The starting design is an 84-residue helical minibinder that sits against a DUF218 domain-containing protein from Betaproteobacteria.

Target: MVLAWWLRRRLPRLAGAGFAAGALTIWLAATPAVASLWIGSIEGLVPALPPGADVSAAQGIVVLSGGRSFNAPEYGAAQPDRTTSARMRYAARLARSSGLPVIPTGGGRARYGAPVGELMAQSFKQDYGIEVAAVEGAAVDTRENALRTRSLKPEWRTVVIVTSAFHMPRSVRAFEAAGFTVIAAPTDYRAEPIDSLYSWIPNQRALLTTQLAFQESLARVLALI

Starting binder: MKRPEDMTLDEILKVMEEEGDAPAAIRWARRQFERAISSGASGRDIAAASIAFGVVSFMLPDPDVESQDRMRIVMRFLRKVFGR

Predicted structure:
């Protein structure tokens, strides 16, 4: 829209087409049905772990960080963000039912304070009563999550991977490339049923869902693990 | 120290990798679009710079949440678009 505004005096027909294309793109991206079909196609690539599934072949549960939230005055320090917290909730459930040890993985930049993996370890202890087996706190991307976990636990061959369903395909590839056998345990599903007229009315949640689908699609096109 | 807007591709990628500075990346991408317009670049080059600014702006704004994985995806995208 800004480009179209700037061009309107010099190239009015091109500016008009650019404005219309931009407006349509925003509208479609904010449409819940569009967002859910797109992210659902990604979430469907790796099936959910059935409730009660046997994970006894694994030596541990690795939970990948999403990010951190800096605005947490009720805690007095940065916390795992909503995505990371959703992953941790499911990982805690699996750890209790299986008895498997847990490793949170996620780094961060030094200017932001403690690594996300350390924030996750503190929250596992304080909120879930789980002492993690180790903390992976230096990884800056999914590939490093896998390699650094391999270094921390060279004896682990099979791992349960907990991450958001939209991110699971890249996570499985990264951990398999690092030499693990992976039991995928996706969670944090973002696709919603397309079952009412509200599925076709734009909203901000759909726009955020489309952002995640675009992120993972772009990573696939760029051949990133 | 250079302003983000005046950095080369390699310089802004280094800042993004080392500091994770999303506002700097957004300002850099905006400047590439502005330069394409002012220099009389081809319609293809203007469209590429416009799309890159849109992608960076859609992917990176996060004043309260840090995600290094998203930053590295955007870095690879910028390298593909401008690293000819």
């Amino acid at each position: 829209m800004v480009l179209a505004w700037w061009l309107r005096r010099r190239l009015p027909r091109l500016a008009g087409a650019g404005f219309a294309a931009g407006a349509l793109t925003i509208w479609l991206a904010a449409t819940p049905a569009v967002a859910s079909l797109w992210i659902g196609s990604i979430e469907g690539l790796v099936p959910a772990l059935p409730p009660g599934a046997d994970v006894s072949a694994a030596q541990g549960i690795v939970v990948l960080s999403g990010g951190r939230s800096f605005n947490a005055p009720e805690y007095g320090a940065a916390q795992p963000d909503r995505t990371t917290s959703a992953r941790m909730r499911y990982a805690a459930r699996l750890a209790r039912s299986s008895g498997l040890p847990v490793i949170p993985t996620g780094g961060g930049r030094a200017r932001y304070g403690a690594p996300v993996g350390e924030l996750m370890a503190q929250s596992f202890k304080q909120d879930y009563g789980i002492e993690v087996a180790a903390v992976e706190g230096a990884a800056v991307d999914t590939r490093e999550n896998a390699l650094r976990t391999r270094s921390l636990k060279p004896e682990w061959r099979t791992v349960v991977i907990v991450t958001s369903a939209f991110h699971m395909p890249r996570s499985v590839r990264a951990f398999e490339a690092a030499g693990f056998t992976v039991i995928a345990a996706p969670t944090d599903y973002r696709a919603e049923p397309i079952d009412s007229l509200y599925s076709w009315i734009p909203n901000q949640r759909a726009l955020l869902t489309t952002q995640l689908a675009f992120q993972e699609s772009l990573a696939r096109v760029l051949a990133l693990i | 120290m250079k302003r983000p807007e005046d950095m080369t591709l390699d310089e802004i990628l280094k800042v993004m990798e080392e500091e994770g500075d999303a506002p700097a990346a957004i300002r850099w991408a905006r400047r590439q679009f502005e330069r394409a317009i002012s220099s009389g670049a081809s319609g293809r080059d203007i469209a590429a710079a416009s799309i890159a600014f849109g992608v960076v702006s859609f992917m990176l704004p996060d004043p309260d949440v840090e995600s290094q994985d998203r930053m590295r995806i955007v870095m690879r995208f910028l390298r593909k678009v401008f690293g000819r």

The binder's third and fourth helices cover a largely hydrophobic target stretch from Leu207 to Leu222. The fourth also reaches a polar region around target Thr142 and Arg170, while the first meets the loop carrying target Arg109. All structures and changes in binding described here are computed, not measured.

## Mutant 1

Q: Binder Glu18 grazes target Arg109, Phe58 rests on target Leu207, Gln211 and Phe214, and Phe77 meets target Leu218. Suppose Glu18→Val, Phe58→Trp and Phe77→Met are introduced. What happens to binding?

A: It is predicted to weaken sharply, and the parent stays. No reliable bound arrangement emerges. Tryptophan may be too bulky here, but its effect is not isolated.

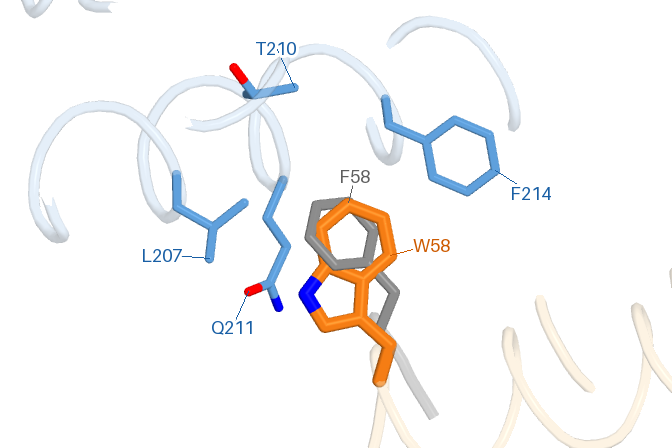
Phe58→Trp, with the old side chain gray, the new one orange, and target Leu207, Gln211 and Phe214 blue. Throughout, dashed lines are the polar contacts of just the one model drawn; the description keeps to bonds found in a majority of the models.

## Mutant 2

Q: Val65, in a binder loop, lies against target Gly67 and Asp81. Does the Val65→Asn mutant bind more tightly than the parent?

A: No, predicted binding is similar, so the parent stays. Asn65 only brushes the target. Binder Asp69 gains a hydrogen bond while Gln68 loses one, changes that may cancel.

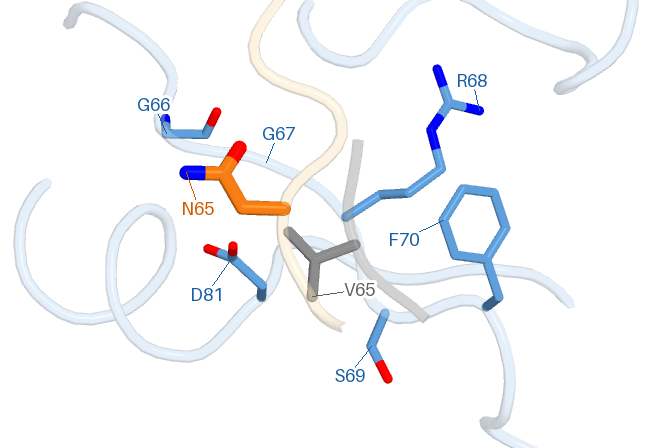
Val65→Asn with target Gly66, Gly67 and Asp81.

## Mutant 3

Q: Binder Glu17 hydrogen-bonds through its backbone to target Arg109, while loop residue Pro61 has no steady contact. Could Glu17→Asp with Pro61→Leu weaken the interaction?

A: Unlikely; it is predicted to strengthen, and this mutant becomes the parent. Asp17 keeps the backbone bond and Leu61 grazes target Gln211. These contacts do not clearly explain the gain.

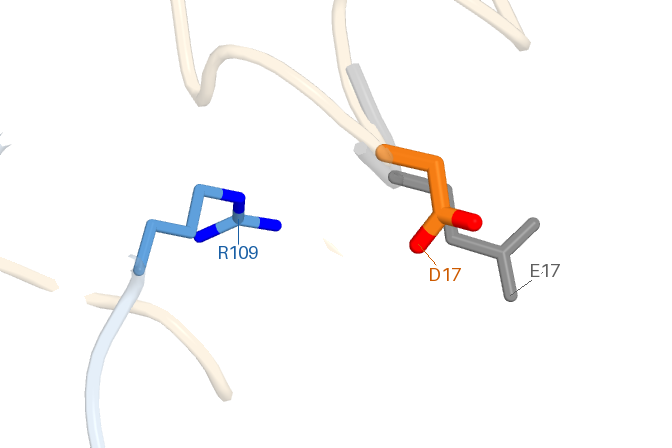
Glu17→Asp with target Arg109.

## Mutant 4

Q: Binder Glu18 brushes target Arg109, Glu66 pairs with target Arg68, and Asp69 bonds to target Thr142 and Arg170. What happens if Glu18→Ile, Glu66→Ala and Asp69→Arg are introduced?

A: Predicted binding falls steeply, and the parent stays. The binder cannot be placed with confidence. Removing two salt bridges and putting a positive charge near target Arg170 are plausible causes.

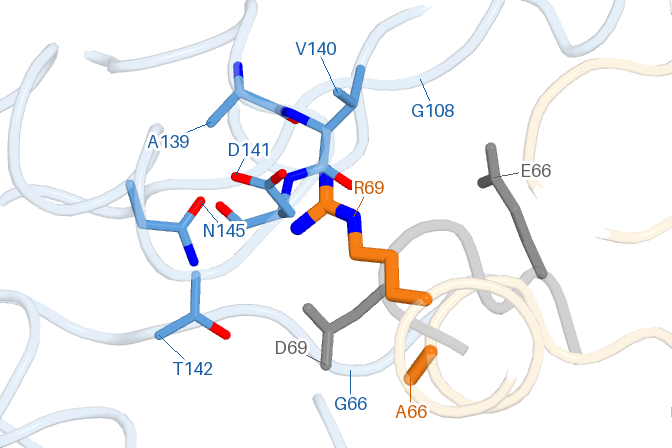
Asp69→Arg and Glu66→Ala, overlaid on the parent's pose, with target Val140, Asp141 and Thr142.

## Mutant 5

Q: Binder Val65 now only skims target Asp81. Does the Val65→Thr mutant bind more tightly?

A: No, it is expected to bind about as tightly, and it is not kept. Thr65 lightly touches target Arg68 and Phe70. Like asparagine, it seems to find no strong partner.

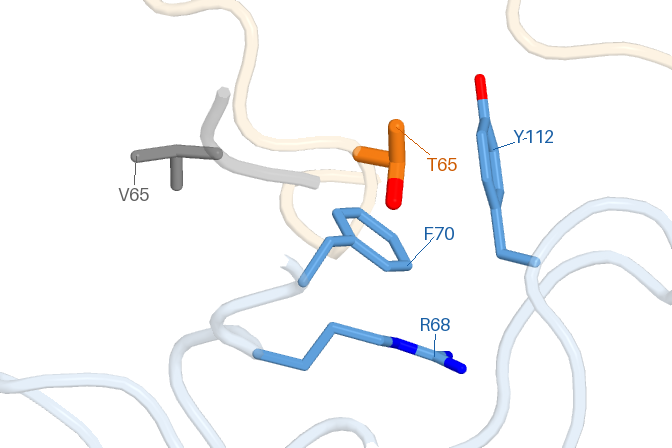
Val65→Thr, with the parent overlaid on the new pose, beside target Arg68, Phe70 and Tyr112.

## Mutant 6

Q: On the binder's fourth helix, Ile73 contacts target Gln215, Leu218 and Ala219, and Phe77 also meets Leu218. Could Ile73→Val with Phe77→Ile weaken the interaction?

A: Yes, the predicted loss is large, so the parent stays. No dependable pose emerges. Both replacements are hydrophobic but smaller, suggesting that this surface needs enough bulk to cover it.

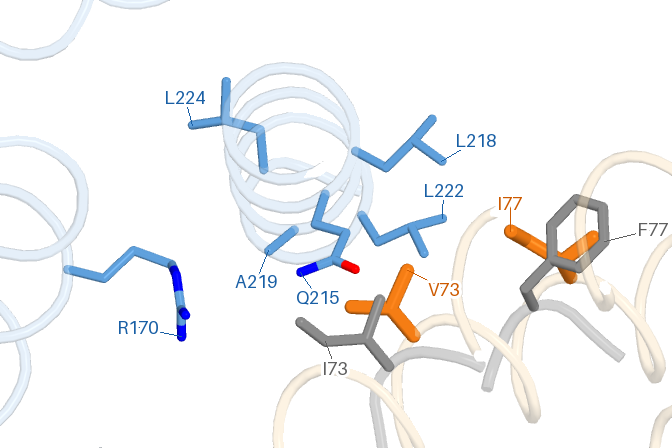
Ile73→Val and Phe77→Ile with target Gln215, Leu218, Ala219 and Leu222.

## Mutant 7

Q: Binder loop residue Leu60 makes no lasting target contact. Suppose Leu60→Phe is introduced. How does binding respond?

A: It is predicted to improve, and the mutation is carried forward. Phe60 has no steady contact either, but binder Met59 gains a backbone hydrogen bond to target Gln211, and Leu61 settles against target Leu207 and Leu208. The ring may help indirectly by positioning its neighbours.

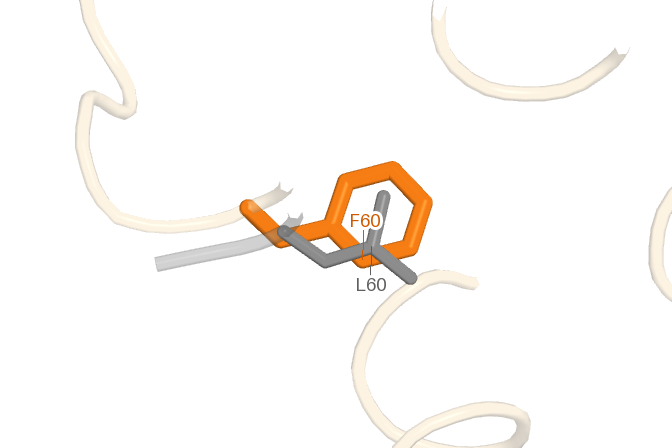
Leu60→Phe, with no target residue close enough to draw.

## Mutant 8

Q: Binder Glu66 forms a salt bridge with target Arg68, and Arg72 does so with target Asp141 and Glu144. Binder Ile73 touches target Leu218, Ala219 and Leu224. Do Glu66→Tyr, Arg72→His and Ile73→Thr tighten binding?

A: No, modelled binding is weaker, and the parent stays. Tyr66 makes a backbone bond to target Arg68 and leans on Phe70, His72 meets target Val140, and Thr73 retains target Leu218 and Ala219. These contacts may not repay the lost salt bridges and the added polarity at position 73.

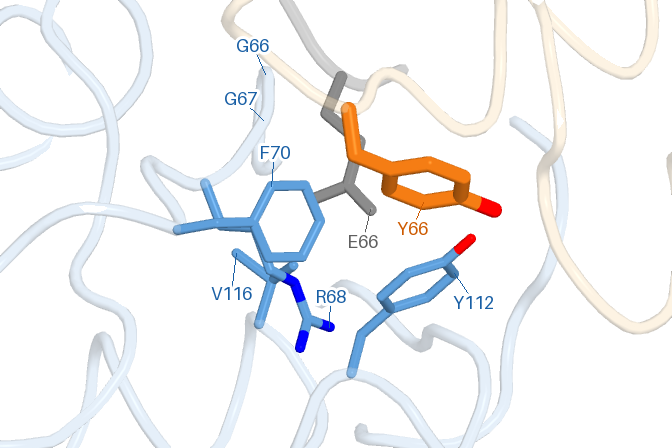
Glu66→Tyr with target Arg68, Phe70 and Tyr112.

## Mutant 9

Q: Binder Val65 grazes target Asp81, Thr83 and Leu212, while binder Glu66 and Arg72 hold those same salt bridges. Could Val65→Asp, Glu66→Asp and Arg72→Ser weaken the interaction?

A: Unlikely; predicted binding improves, making this the parent. Asp66 keeps the bridge to target Arg68, bonds to its backbone and nestles against Gly67 and Phe70. Ser72 hydrogen-bonds to target Arg109 and the Val140 backbone. Binder Asp17 and Gln68 also gain bonds to target Arg109.

Shorter side chains at 66 and 72 may allow a closer fit, and removing Arg72 may ease repulsion with target Arg109. Asp65 sits near the like charge of target Asp81, so not every mutation necessarily helps.

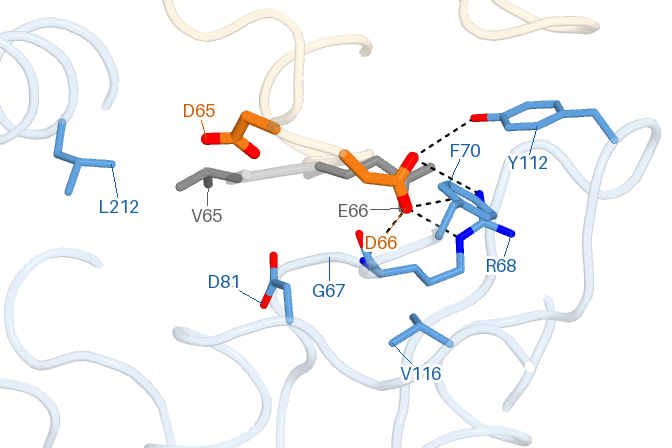
Glu66→Asp and Val65→Asp with target Gly67, Arg68, Phe70 and Asp81.

## Mutant 10

Q: Binder Gly20 skims target Arg109 and Tyr112, and Met59 lies across target Phe214, Gln215 and Leu218. Suppose Gly20→Phe and Met59→His are introduced. What happens?

A: Binding is predicted to weaken greatly, and the parent stays. Phe20 finds no steady partner. His59 keeps target Gln211 and Gln215 but loses Phe214 and Leu218, which probably suit flexible, nonpolar methionine better. Replacing the loop glycine may also matter.

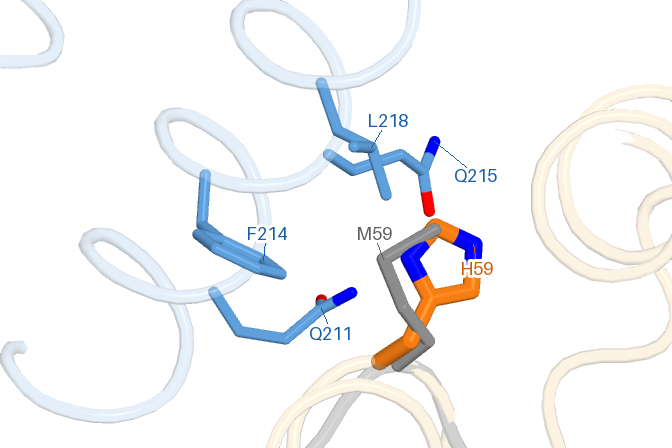
Met59→His with target Gln211, Phe214, Gln215 and Leu218.

## Mutant 11

Q: Arg76, on the binder's fourth helix, rests on target Leu222 and bonds to its backbone. Does the Arg76→Leu mutant bind more tightly?

A: No, computed binding hardly changes, and the parent stays. Leu76 keeps the packing without the hydrogen bond, suggesting that this bond is dispensable.

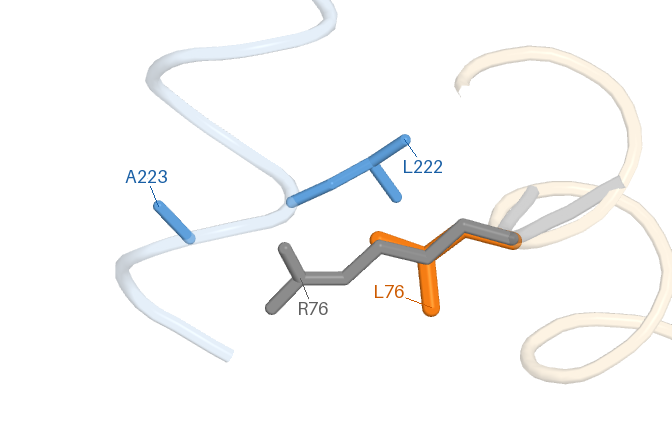
Arg76→Leu with target Leu222 and Ala223.

## Mutant 12

Q: Met16, on the binder's first helix, only brushes target Arg109. Could Met16→Glu weaken the interaction?

A: Yes, the predicted weakening is severe, and the parent stays. Glu16 has no stable target contact, and binder Phe58, Met59 and Asp66 lose contacts while Leu61 and Asp62 gain some. Methionine may support the binder's own fold in a way a charged residue cannot.

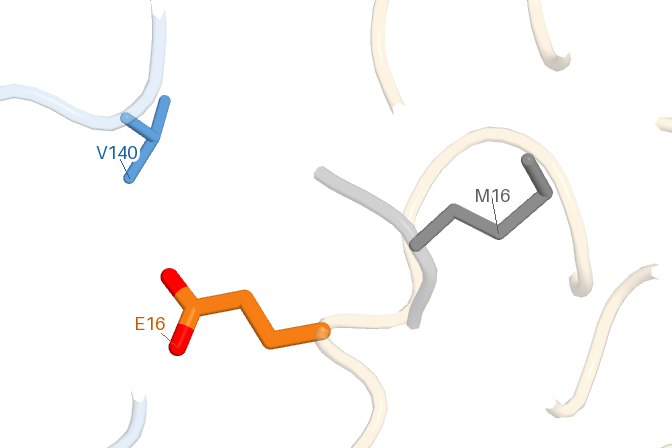
Met16→Glu, with the parent overlaid on the new pose, beside target Val140.

## Mutant 13

Q: Arg70, on the binder's fourth helix, lies against target Gln215 and hydrogen-bonds to it. What happens to binding if Arg70→Asn is introduced?

A: It is expected to weaken, so the parent stays. Asn70 keeps both interactions, but binder Phe58, Ser72 and Lys80 lose hydrogen bonds. The shorter side chain may shift how the binder sits, at a cost that new contacts elsewhere do not offset.

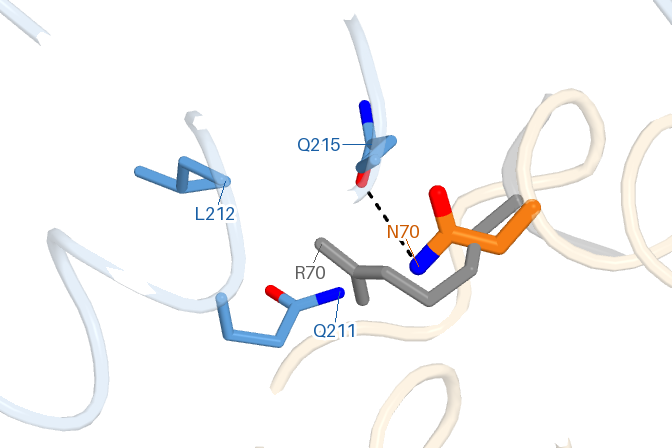
Arg70→Asn with target Gln211, Leu212 and Gln215.

## Mutant 14

Q: Binder Val55 and Phe58 both press on target Phe214, with Phe58 also meeting Thr210 and Gln211. Binder Met75 grazes target Arg109. Do Val55→Lys, Phe58→Thr and Met75→Glu tighten binding?

A: No, predicted binding is far weaker, and the parent stays. No trustworthy pose is found. Losing the hydrophobic cover over target Phe214 is a plausible cause, though the mutations cannot be separated.

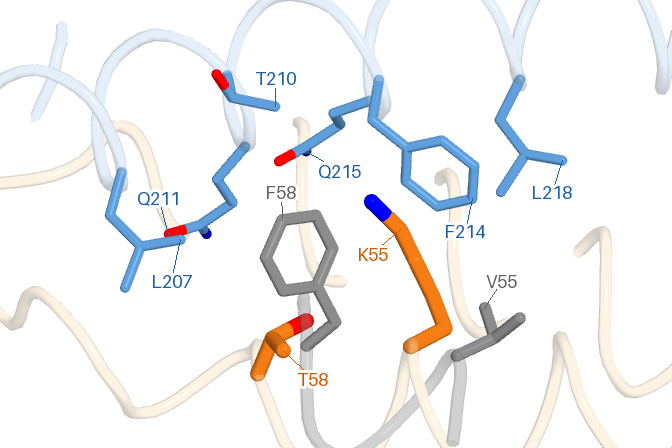
Phe58→Thr and Val55→Lys with target Thr210, Gln211 and Phe214.

## Mutant 15

Q: Binder Met59 and Ile73 both contact target Gln215 and Leu218, while Phe60 now skims target Gln211. Could Met59→Gln, Phe60→Met and Ile73→Val weaken the interaction?

A: Yes, a large loss is predicted, and the parent stays. Gln59 hydrogen-bonds to target Gln215 but leaves Leu218. Val73 no longer reaches Gln215, and binder Arg70 loses its bond there. Thinner hydrophobic packing and removal of the Phe60 ring may both contribute.

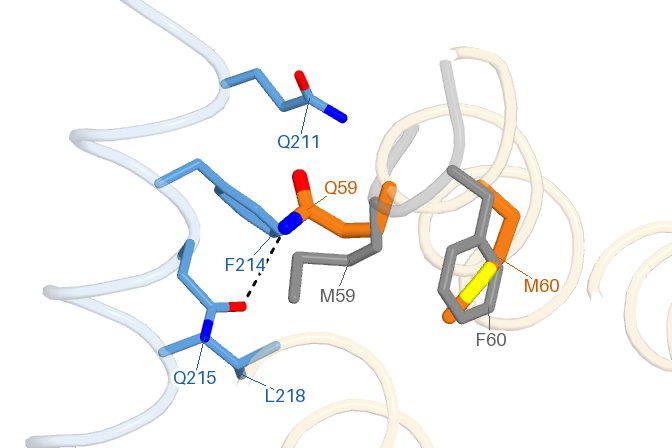
Met59→Gln and Phe60→Met with target Gln211, Phe214, Gln215 and Leu218.

## What this target wants

Mutant 9 is the best design overall, with a confidently modelled interface and far better predicted binding than the start. It carries Glu17→Asp, Leu60→Phe, Pro61→Leu, Val65→Asp, Glu66→Asp and Arg72→Ser.

Final binder: MKRPEDMTLDEILKVMDEEGDAPAAIRWARRQFERAISSGASGRDIAAASIAFGVVSFMFLDPDDDSQDRMSIVMRFLRKVFGR

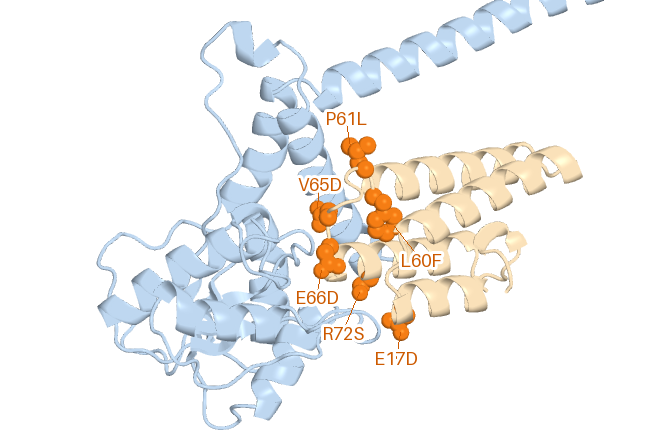
The final complex, with the target pale blue, the binder pale orange and mutated side chains as orange spheres.

The predictions favor hydrophobic binder residues Val55, Phe58, Met59, Leu61, Ile73 and Phe77 along the target stretch from Leu207 to Leu222. In the polar region, they favor short acids at binder positions 17, 66 and 69, facing target Arg109, Arg68 and Arg170 respectively, with hydrogen bonds from binder Gln68, Arg70 and Ser72. Binder Met16 and Phe60 appear to matter indirectly, while positions 65 and 76 tolerate the substitutions tried.

The predictions disfavor glutamate at binder position 16 and asparagine at 70. Less certainly, because the mutations come in groups, they argue against reversing the charge at 69 or making the central hydrophobic side chains smaller or more polar.